Scientist: The target is a TonB family protein from Duganella vulcania: MDTRACATPEYPPNAYRRGENGSVQLALLVGTDGRVIESKVQKSSGSNELDKAARKSLSQCKFKTTTGEAITEATWTSLTYVWTLD
The starting minibinder is: QKKRKIKQRMIINFTFYDKNGKKYTKTVKLERIRDEDDEEDEEELEKMARQFQQQAQQAYEQLKQLLGGGNPQQLSFFKQLLDAFYNMFYR

Backbone model:
């Protein structure tokens, strides 16, 4: 399986120009095929652009299912993505 | 003028339940630093990848011990998440 099934989100251009930072809390529902079938913003970063970008990129992730141990039911997981410019 | 640095950090909070409904939470962090031209120090990248691998292995072993073999599906899901995010950040 291709190791590039999941890509890091690009910094949104407007947020990049404005120097916006923040943390967004997300929940992802991962299906039995390893795809994200639903996502939610649980806590906004304060920037709609940062929230959408993280959500979009993480929702496109596909988790590997080739190890012989399968995801047997759709499962929620939560994470915090931290957007930082120095 | 200096190039801006983009720090990519993700804090993953995993919540698992055993057969009795007892809740367990594990936290792992991923970090990768690059400049705005998508260039990065490969030595620093390897260090961050090793730090994540150490964290991930410790969290995996602790979860395996806590679950006592009682929920292999959740342990497998956790391992698959760790592998996917390692590849996302470090490959």
């Amino acid at each position: 399986m291709d190791t590039r099934a999941c890509a890091t989100p690009e910094y949104p251009p407007n947020a990049y120009r404005r120097g916006e930072n923040g943390s967004v809390q997300l929940a992802l529902l991962v299906g039995t095929d390893g795809r994200v079938i639903e996502s939610k913003v649980q806590k906004s970063s304060g920037s709609n652009e940062l929230d959408k970008a993280a959500r979009k990129s993480l929702s496109q992730c596909k988790f590997k299912t080739t190890t012989g141990e399968a995801i047997t039911e759709a499962t929620w997981t939560s994470l915090t993505y931290v957007w930082t410019l120095d | 003028q200096k190039k801006r640095k983009i720090k990519q950090r993700m804090i993953i909070n995993f919540t698992f339940y055993d057969k009795n409904g007892k809740k367990y939470t594990k936290t792992v962090k991923l970090e990768r630093i690059r400049d705005e031209d998508d260039e990065e120090d490969e030595e620093e990248l390897e260090k961050m990848a090793r730090q994540f691998q150490q964290q991930a292995q410790q969290a995996y072993e602790q979860l395996k011990q806590l679950l006592g073999g009682g929920n292999p599906q959740q342990l497998s899901f956790f391992k698959q998440l760790l592998d996917a995010f390692y590849n996302m950040f470090y490959r």

Colleague: Every structure and binding outcome here comes from prediction rather than measurement.

Scientist: The starting design is the reference until a candidate beats it. Binder Q73, in the second helix, rests against target T72. In which direction does Q73R push predicted binding?

Colleague: Nowhere; it stays put. Arginine still lies against target T72, and the added charge brings no apparent benefit.

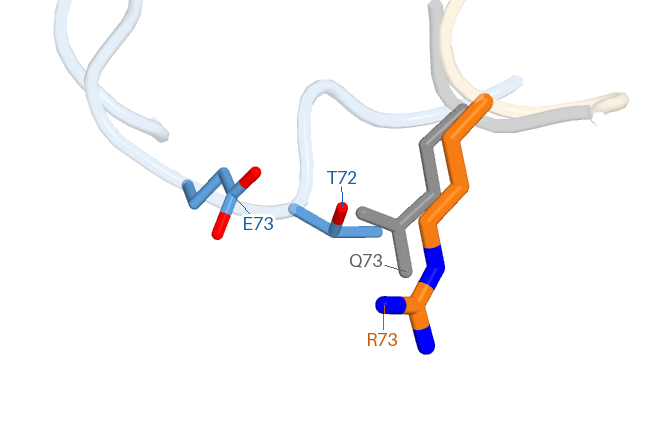
Q73R beside target T72 and E73, with the old side chain gray, the new one orange and target residues blue. Throughout, dashed lines are the polar contacts of just the one model drawn; the discussion ignores those that don't recur across predictions.

Scientist: In that helix, S76 touches target E69, Q80 hydrogen-bonds to that residue's backbone, and L81 meets target F63 and T77. Suppose someone swaps in S76P, Q80M and L81M. Is that an upgrade?

Colleague: Yes, a predicted upgrade, and it becomes the reference. P76 keeps the E69 contact, M80 lies along target F63, K64, T65 and I71, and M81 additionally reaches target V30. Flexible, nonpolar methionines plausibly cover this patch better, though no mutation is tested alone.

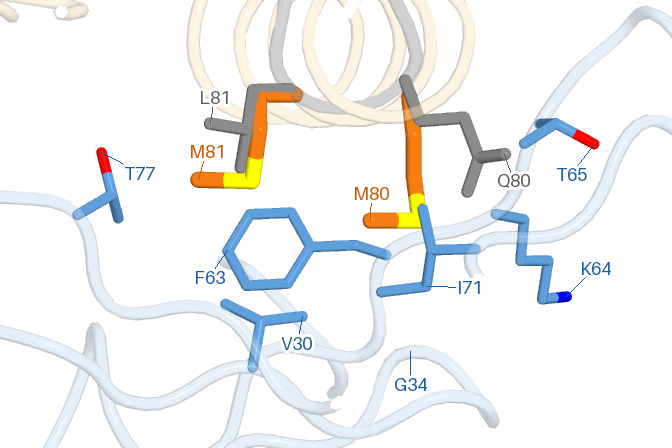
Q80M and L81M among target V30, F63, K64, T65, I71 and T77.

Scientist: Binder Q73 now hydrogen-bonds to target T72, E73 and T75. Further along the helix, F85 contacts target F63, and M88 sits against target C6 through P9 and L58. Evaluate the effect of Q73Y, F85M and M88L.

Colleague: Predicted affinity decreases. M85 keeps the F63 contact, but Y73 loses the hydrogen bonds, and both it and L88 only graze the target. Looser fit at either position could be responsible.

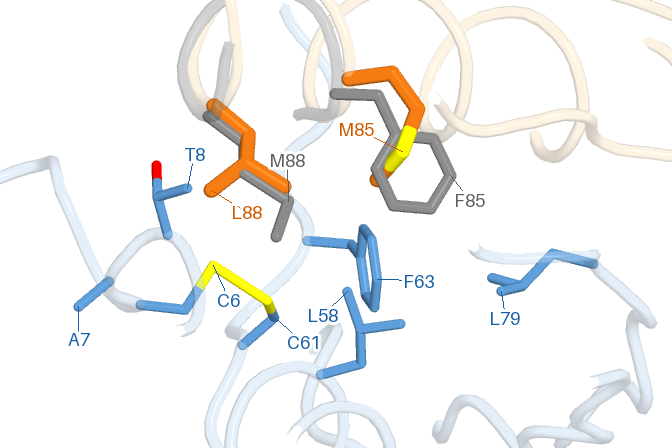
M88L and F85M near target C6, A7, T8, L58 and F63.

Scientist: Binder R4, in the opening loop, contacts target Y16 and L85. P76 touches target E69, while R91, at the tail, has no lasting partner. So if I introduce R4V, P76E and R91M, does binding go down?

Colleague: No, it is predicted to hold steady. V4 keeps only L85, E76 gains hydrogen bonds to target T66 and T67, and M91 stays free. Gains and losses may cancel, or all may matter little.

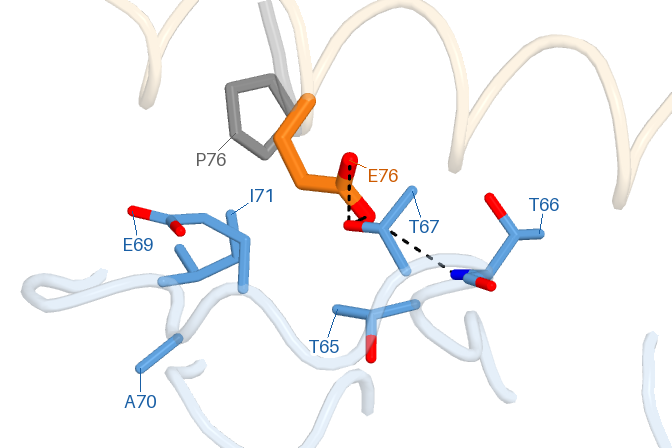
P76E beside target T65, T66, T67, E69 and I71.

Scientist: The binder's loop residue E36 hydrogen-bonds to target Y16, and its helix residue D83 to target T66. F85 rests on target F63. Does the E36D, D83N, F85K variant retain less affinity than the reference?

Colleague: Yes, far less is predicted, and no reliable bound arrangement emerges. Putting lysine's charge into a hydrophobic contact is a plausible cause, but the other mutations may contribute.

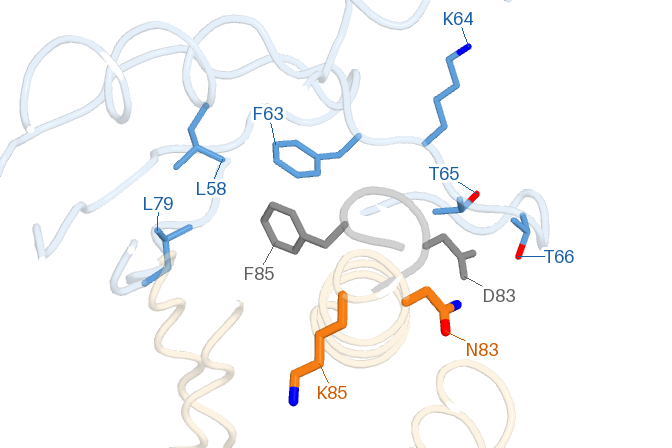
F85K and D83N near target L58, F63, T66 and L79, with the variant laid onto the earlier design's pose.

Scientist: Take binder M88 alone, against target C6 through P9 and L58. Claim: the M88H variant is a better binder than the reference. Agree or disagree?

Colleague: Disagree; it is predicted to be about equal. Histidine contacts target C6, L58 and C61, with hydrogen bonds involving C6 and T8, while binder I6 loses target Y16 and L85. This site apparently tolerates a polar ring that stays well seated.

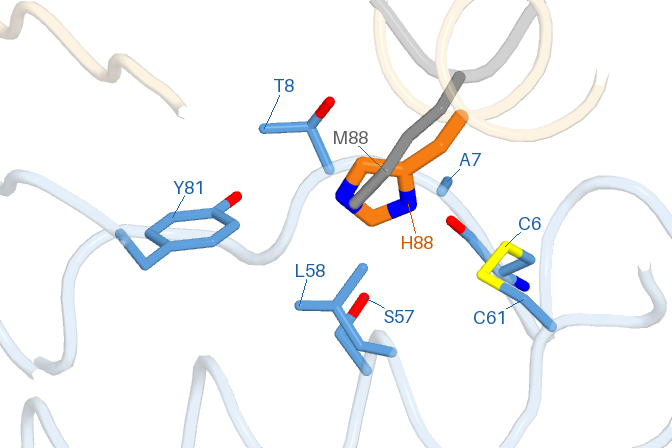
M88H among target C6, T8, L58 and C61.

Scientist: Binder R4 contacts target Y16 and L85, helix residue K79 brushes target T66, and M81 meets target V30, F63 and T77. Which way do R4Q, K79V and M81A push binding?

Colleague: Downward, in the prediction. Q4 disengages, neighboring K5 and I6 lose contacts too, and V79 only skims target T65. A81 reaches just F63. A loosened strand end and an underfilled helix patch are both possible causes.

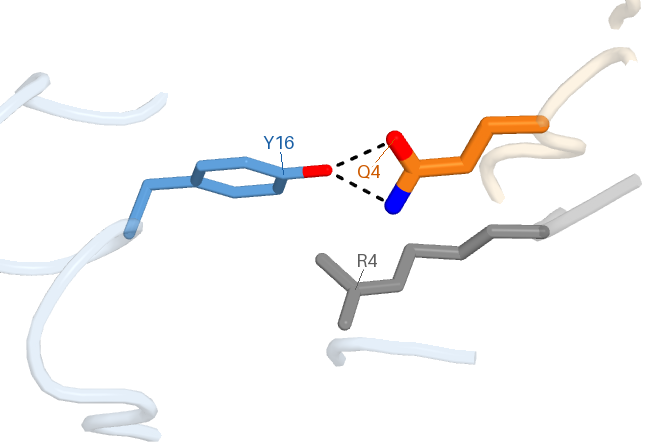
R4Q near target Y16, with the old binder laid onto the new pose.

Scientist: Q8, in the binder's first strand, hydrogen-bonds to target Y81. Would swapping in Q8Y be an upgrade?

Colleague: No, more of a predicted wash. Tyrosine gives up that bond and leans on target T8, which suggests the bond is replaceable.

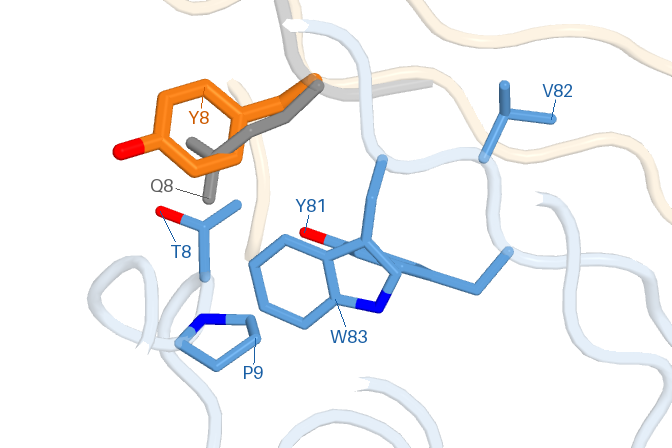
Q8Y near target T8, P9, Y81 and W83.

Scientist: I6, in the same strand, lies against target Y16 and L85. Binder F89, late in the helix, grazes target Y81, and R91 is unengaged. Evaluate I6A, F89L and R91L.

Colleague: Predicted affinity decreases sharply. A6 touches target Y11 in place of its former partners, L89 has no persistent contact, and L91 finds target A5. Shrinking the hydrophobic side chains at 6 and 89 probably costs useful packing, though their shares are unknown.

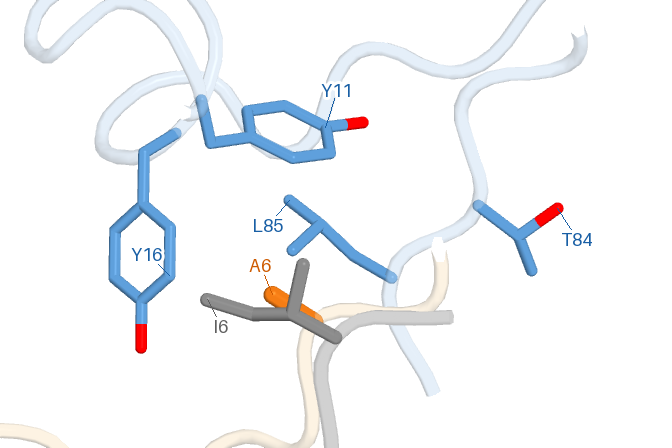
I6A near target Y11, Y16 and L85.

Scientist: Binder R91 still has no regular partner. If I introduce only R91M, does binding go down?

Colleague: No, predicted binding holds steady. Methionine does not engage the target either, so the tail seems to contribute little.

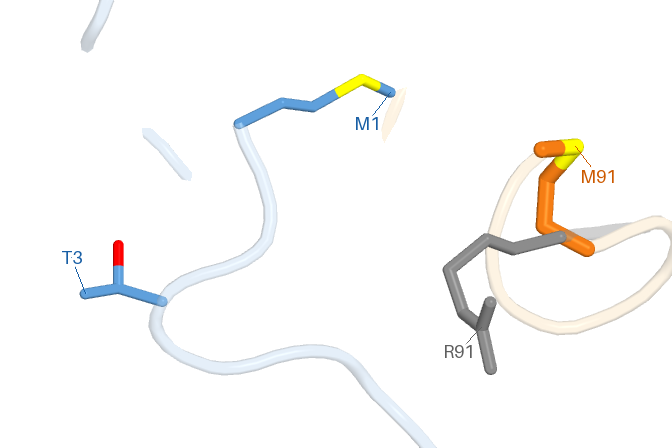
R91M with target M1 and T3.

Scientist: Binder I6 contacts target Y16 and L85, strand residue I11 pairs backbones with target T80, and D83 bonds to target T66. Does the I6L, I11E, D83P variant retain less affinity?

Colleague: Yes, it is predicted to retain less. L6 keeps only Y16, E11 preserves the backbone pairing, and P83 loses T66. Proline may also distort the helix. A new salt bridge from binder K79 to target E69 is evidently not enough to compensate.

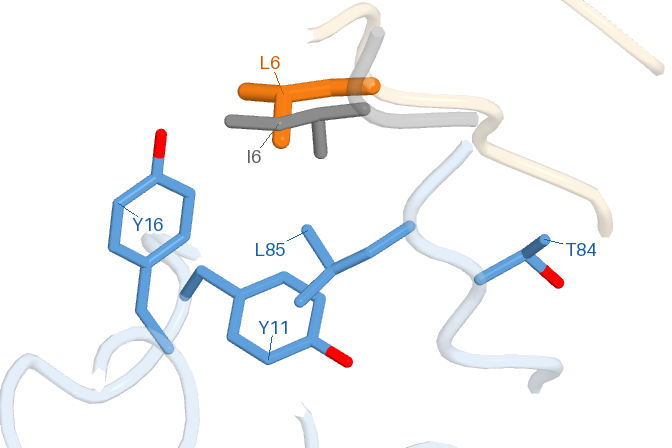
I6L near target Y11, Y16 and L85.

Scientist: Binder F14, in the first strand, just brushes target T77. Q73 bonds to target T72, E73 and T75, and D83 to target T66. Claim: F14L, Q73I and D83S make a better binder. Agree?

Colleague: Disagree; it is predicted to bind worse. L14 remains marginal, I73 only rests against target E73, and S83 hardly reaches target K64 and T66. The hydrogen bonds lost at 73 and 83 may explain it.

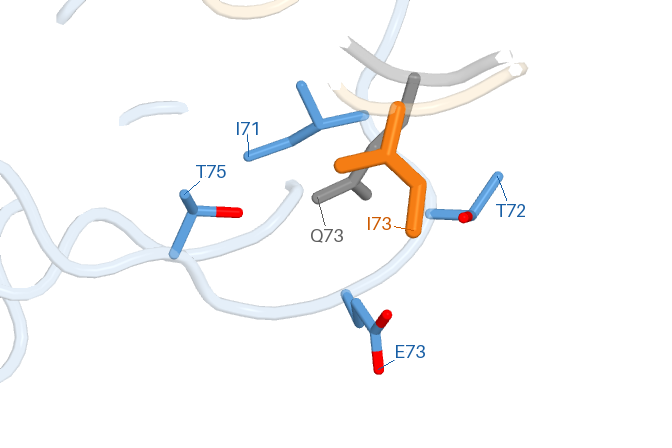
Q73I beside target I71, T72, E73 and T75.

Scientist: In the binder's strand, R9 pairs with target V82 and I12 contacts target L79. In its helix, F77 nestles among target V30, I71, T75 and T77. Where do R9F, I12Y and F77E push binding?

Colleague: Steeply downward in the prediction, with no dependable placement of the binder. Glutamate would bring charge into a largely nonpolar patch, and tyrosine might crowd position 12, but neither is isolated.

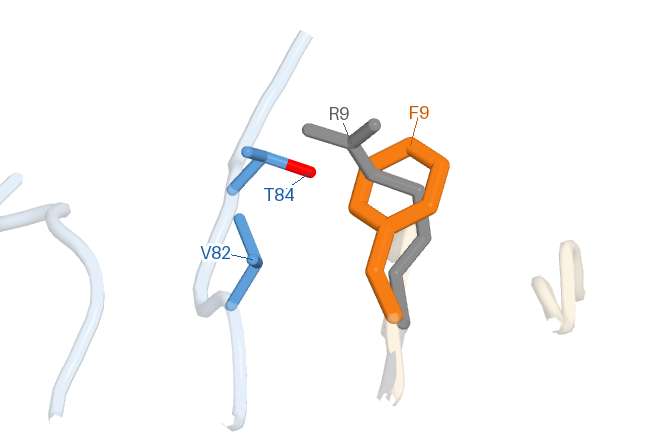
R9F near target V82 and T84.

Scientist: Return to binder Q73, with its bonds to target T72, E73 and T75. Would Q73T alone be an upgrade?

Colleague: No, a wash is predicted. Threonine keeps a hydrogen bond to target T72 and contact with I71, while binder N71 picks up target E73. With arginine also tolerated earlier, various polar side chains seem to serve here.

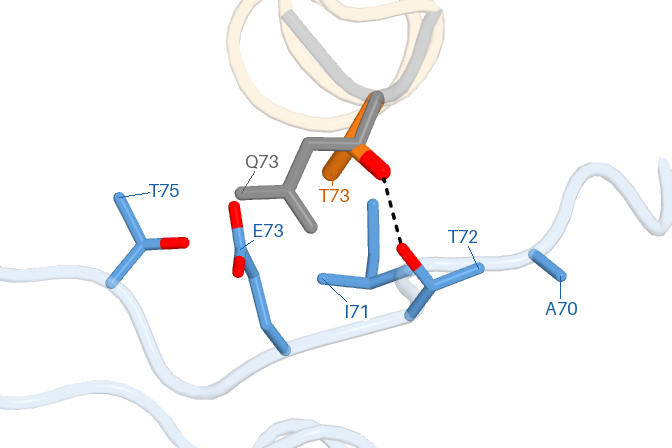
Q73T beside target I71, T72, E73 and T75.

Scientist: Binder M80 covers target F63 through T65 and I71, D83 bonds to target T66, and M88 sits against target C6 through P9 and L58. Evaluate M80S, D83E and M88R.

Colleague: Predicted affinity decreases greatly. S80 trades its packing for a hydrogen bond to target K64's backbone, and E83 disengages. R88 bonds to target A7's backbone but loses L58. The new bonds seem a poor exchange for the methionines' hydrophobic coverage.

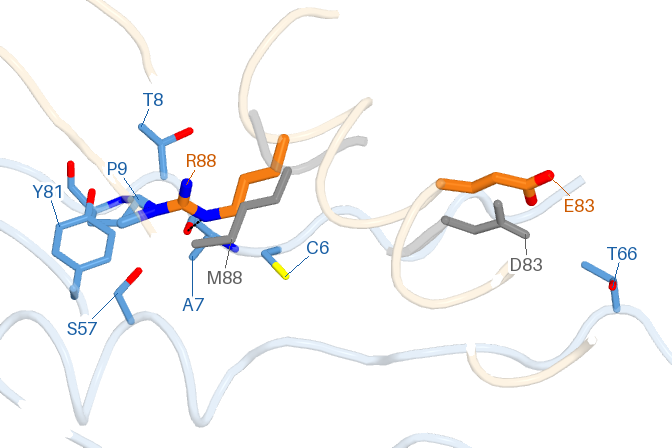
M88R and D83E near target C6, A7, T8 and T66.

Scientist: Binder I12 rests against target L79. So if I introduce I12V, does binding go down?

Colleague: No, predicted binding goes up, and this becomes the reference. Valine still touches L79 and, like isoleucine, has the branching that suits a strand. Its smaller size may ease the fit, but the contacts do not clearly explain the gain.

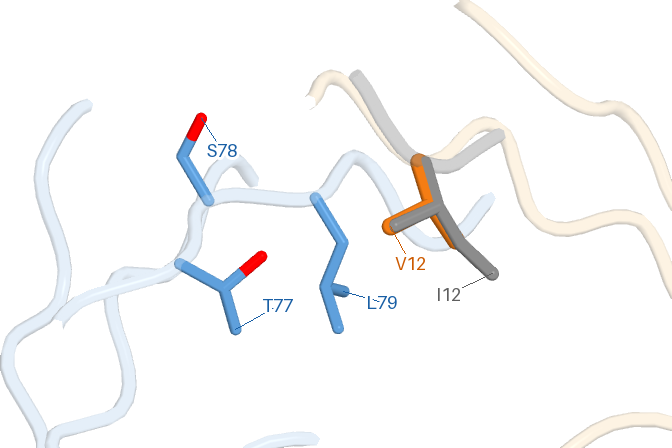
I12V beside target T77, S78 and L79.

Scientist: Binder R9 pairs with target V82, F77 contacts target V30, I71, T75 and T77, and M81 meets target V30, F63 and T77. Does the R9Q, F77M, M81V variant retain less affinity?

Colleague: Yes, less is predicted. Q9 and M77 keep the same partners, whereas V81 reaches only F63, as alanine did. That suggests 81 needs length, although losing the aromatic ring at 77 could also matter.

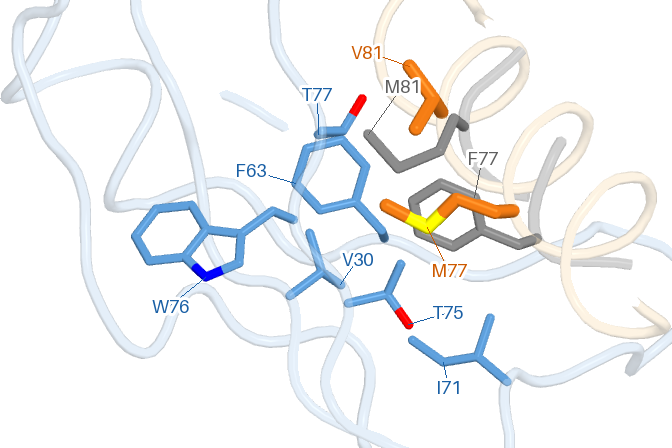
F77M and M81V among target V30, F63, I71, T75 and T77.

Scientist: Binder R9 both touches target V82 and hydrogen-bonds to it, backbone to backbone. Claim: R9K alone makes a better binder. Agree?

Colleague: Disagree; predicted binding is about equal. Lysine preserves both interactions, as one might expect from another long, positive side chain on the same backbone.

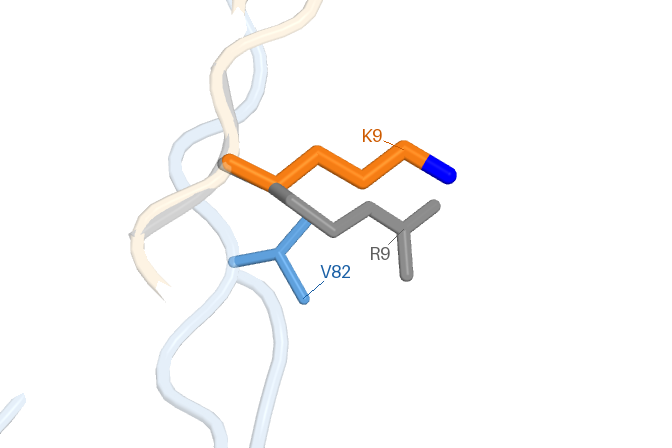
R9K beside target V82.

Scientist: With binder R9 on target V82, P76 on target E69, and helix residue A84 on target F63, which way do R9K, P76N and A84G together push binding?

Colleague: Upward, by prediction, making this the reference. K9 keeps V82, N76 adds a hydrogen bond to target A70's backbone, and G84 scarcely touches F63. Binder Q8 also settles against target Y81 and W83. Since R9K alone is neutral, the helix mutations probably matter, perhaps by letting the binder seat differently.

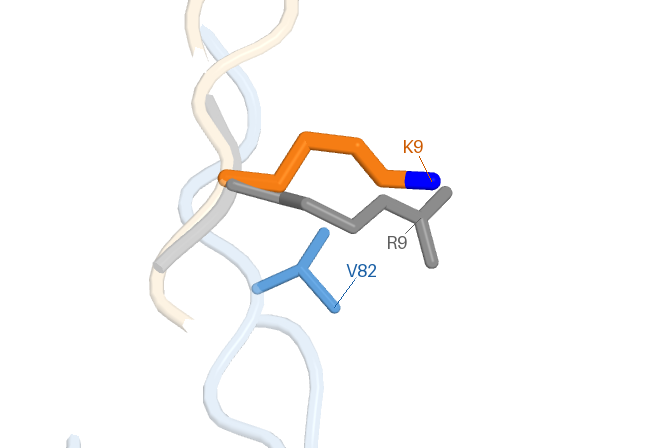
R9K next to target V82.

Scientist: Which design is best overall?

Colleague: That one, carrying R9K, I12V, S76N, Q80M, L81M and A84G. It has a confidently modelled interface and far better predicted binding than the start: QKKRKIKQKMIVNFTFYDKNGKKYTKTVKLERIRDEDDEEDEEELEKMARQFQQQAQQAYEQLKQLLGGGNPQQLNFFKMMLDGFYNMFYR

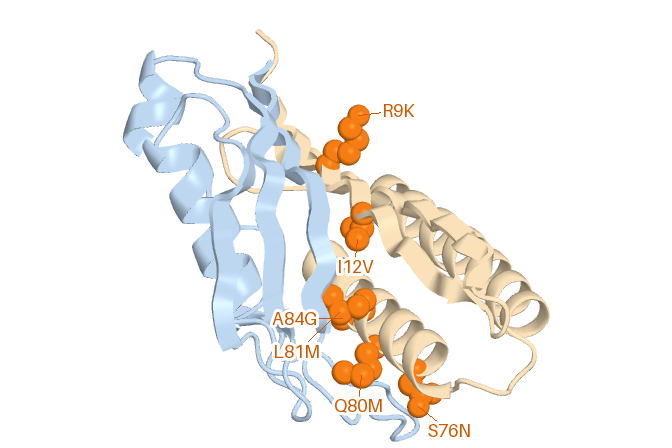
The final complex, target pale blue and binder pale orange, with side chains that differ from the start as orange spheres.

Scientist: What does this target want from a binder?

Colleague: The predictions favor a strand and a helix working together. Binder positions 5, 7, 9 and 11 pair backbones with target D86, T84, V82 and T80. Hydrophobic side chains support that pairing: isoleucine at 6 against target Y11, Y16 and L85, methionine at 10 against L58, L79 and Y81, and compact valine at 12 against L79.

On the helix, they favor phenylalanine at 77 and 85 and long nonpolar side chains at 80 and 81, covering the surface around target V30, F63 and I71. Methionine or histidine suits 88, near target C6 and L58, with F89 alongside. Polar residues suit 73, glycine fits at 84 alongside N76, and position 91 seems to matter little.

They argue against charge at 77, 85 or 88, shrinking 6, 80 or 81, and replacing D83. Those warnings come from combined mutations, so individual blame remains uncertain.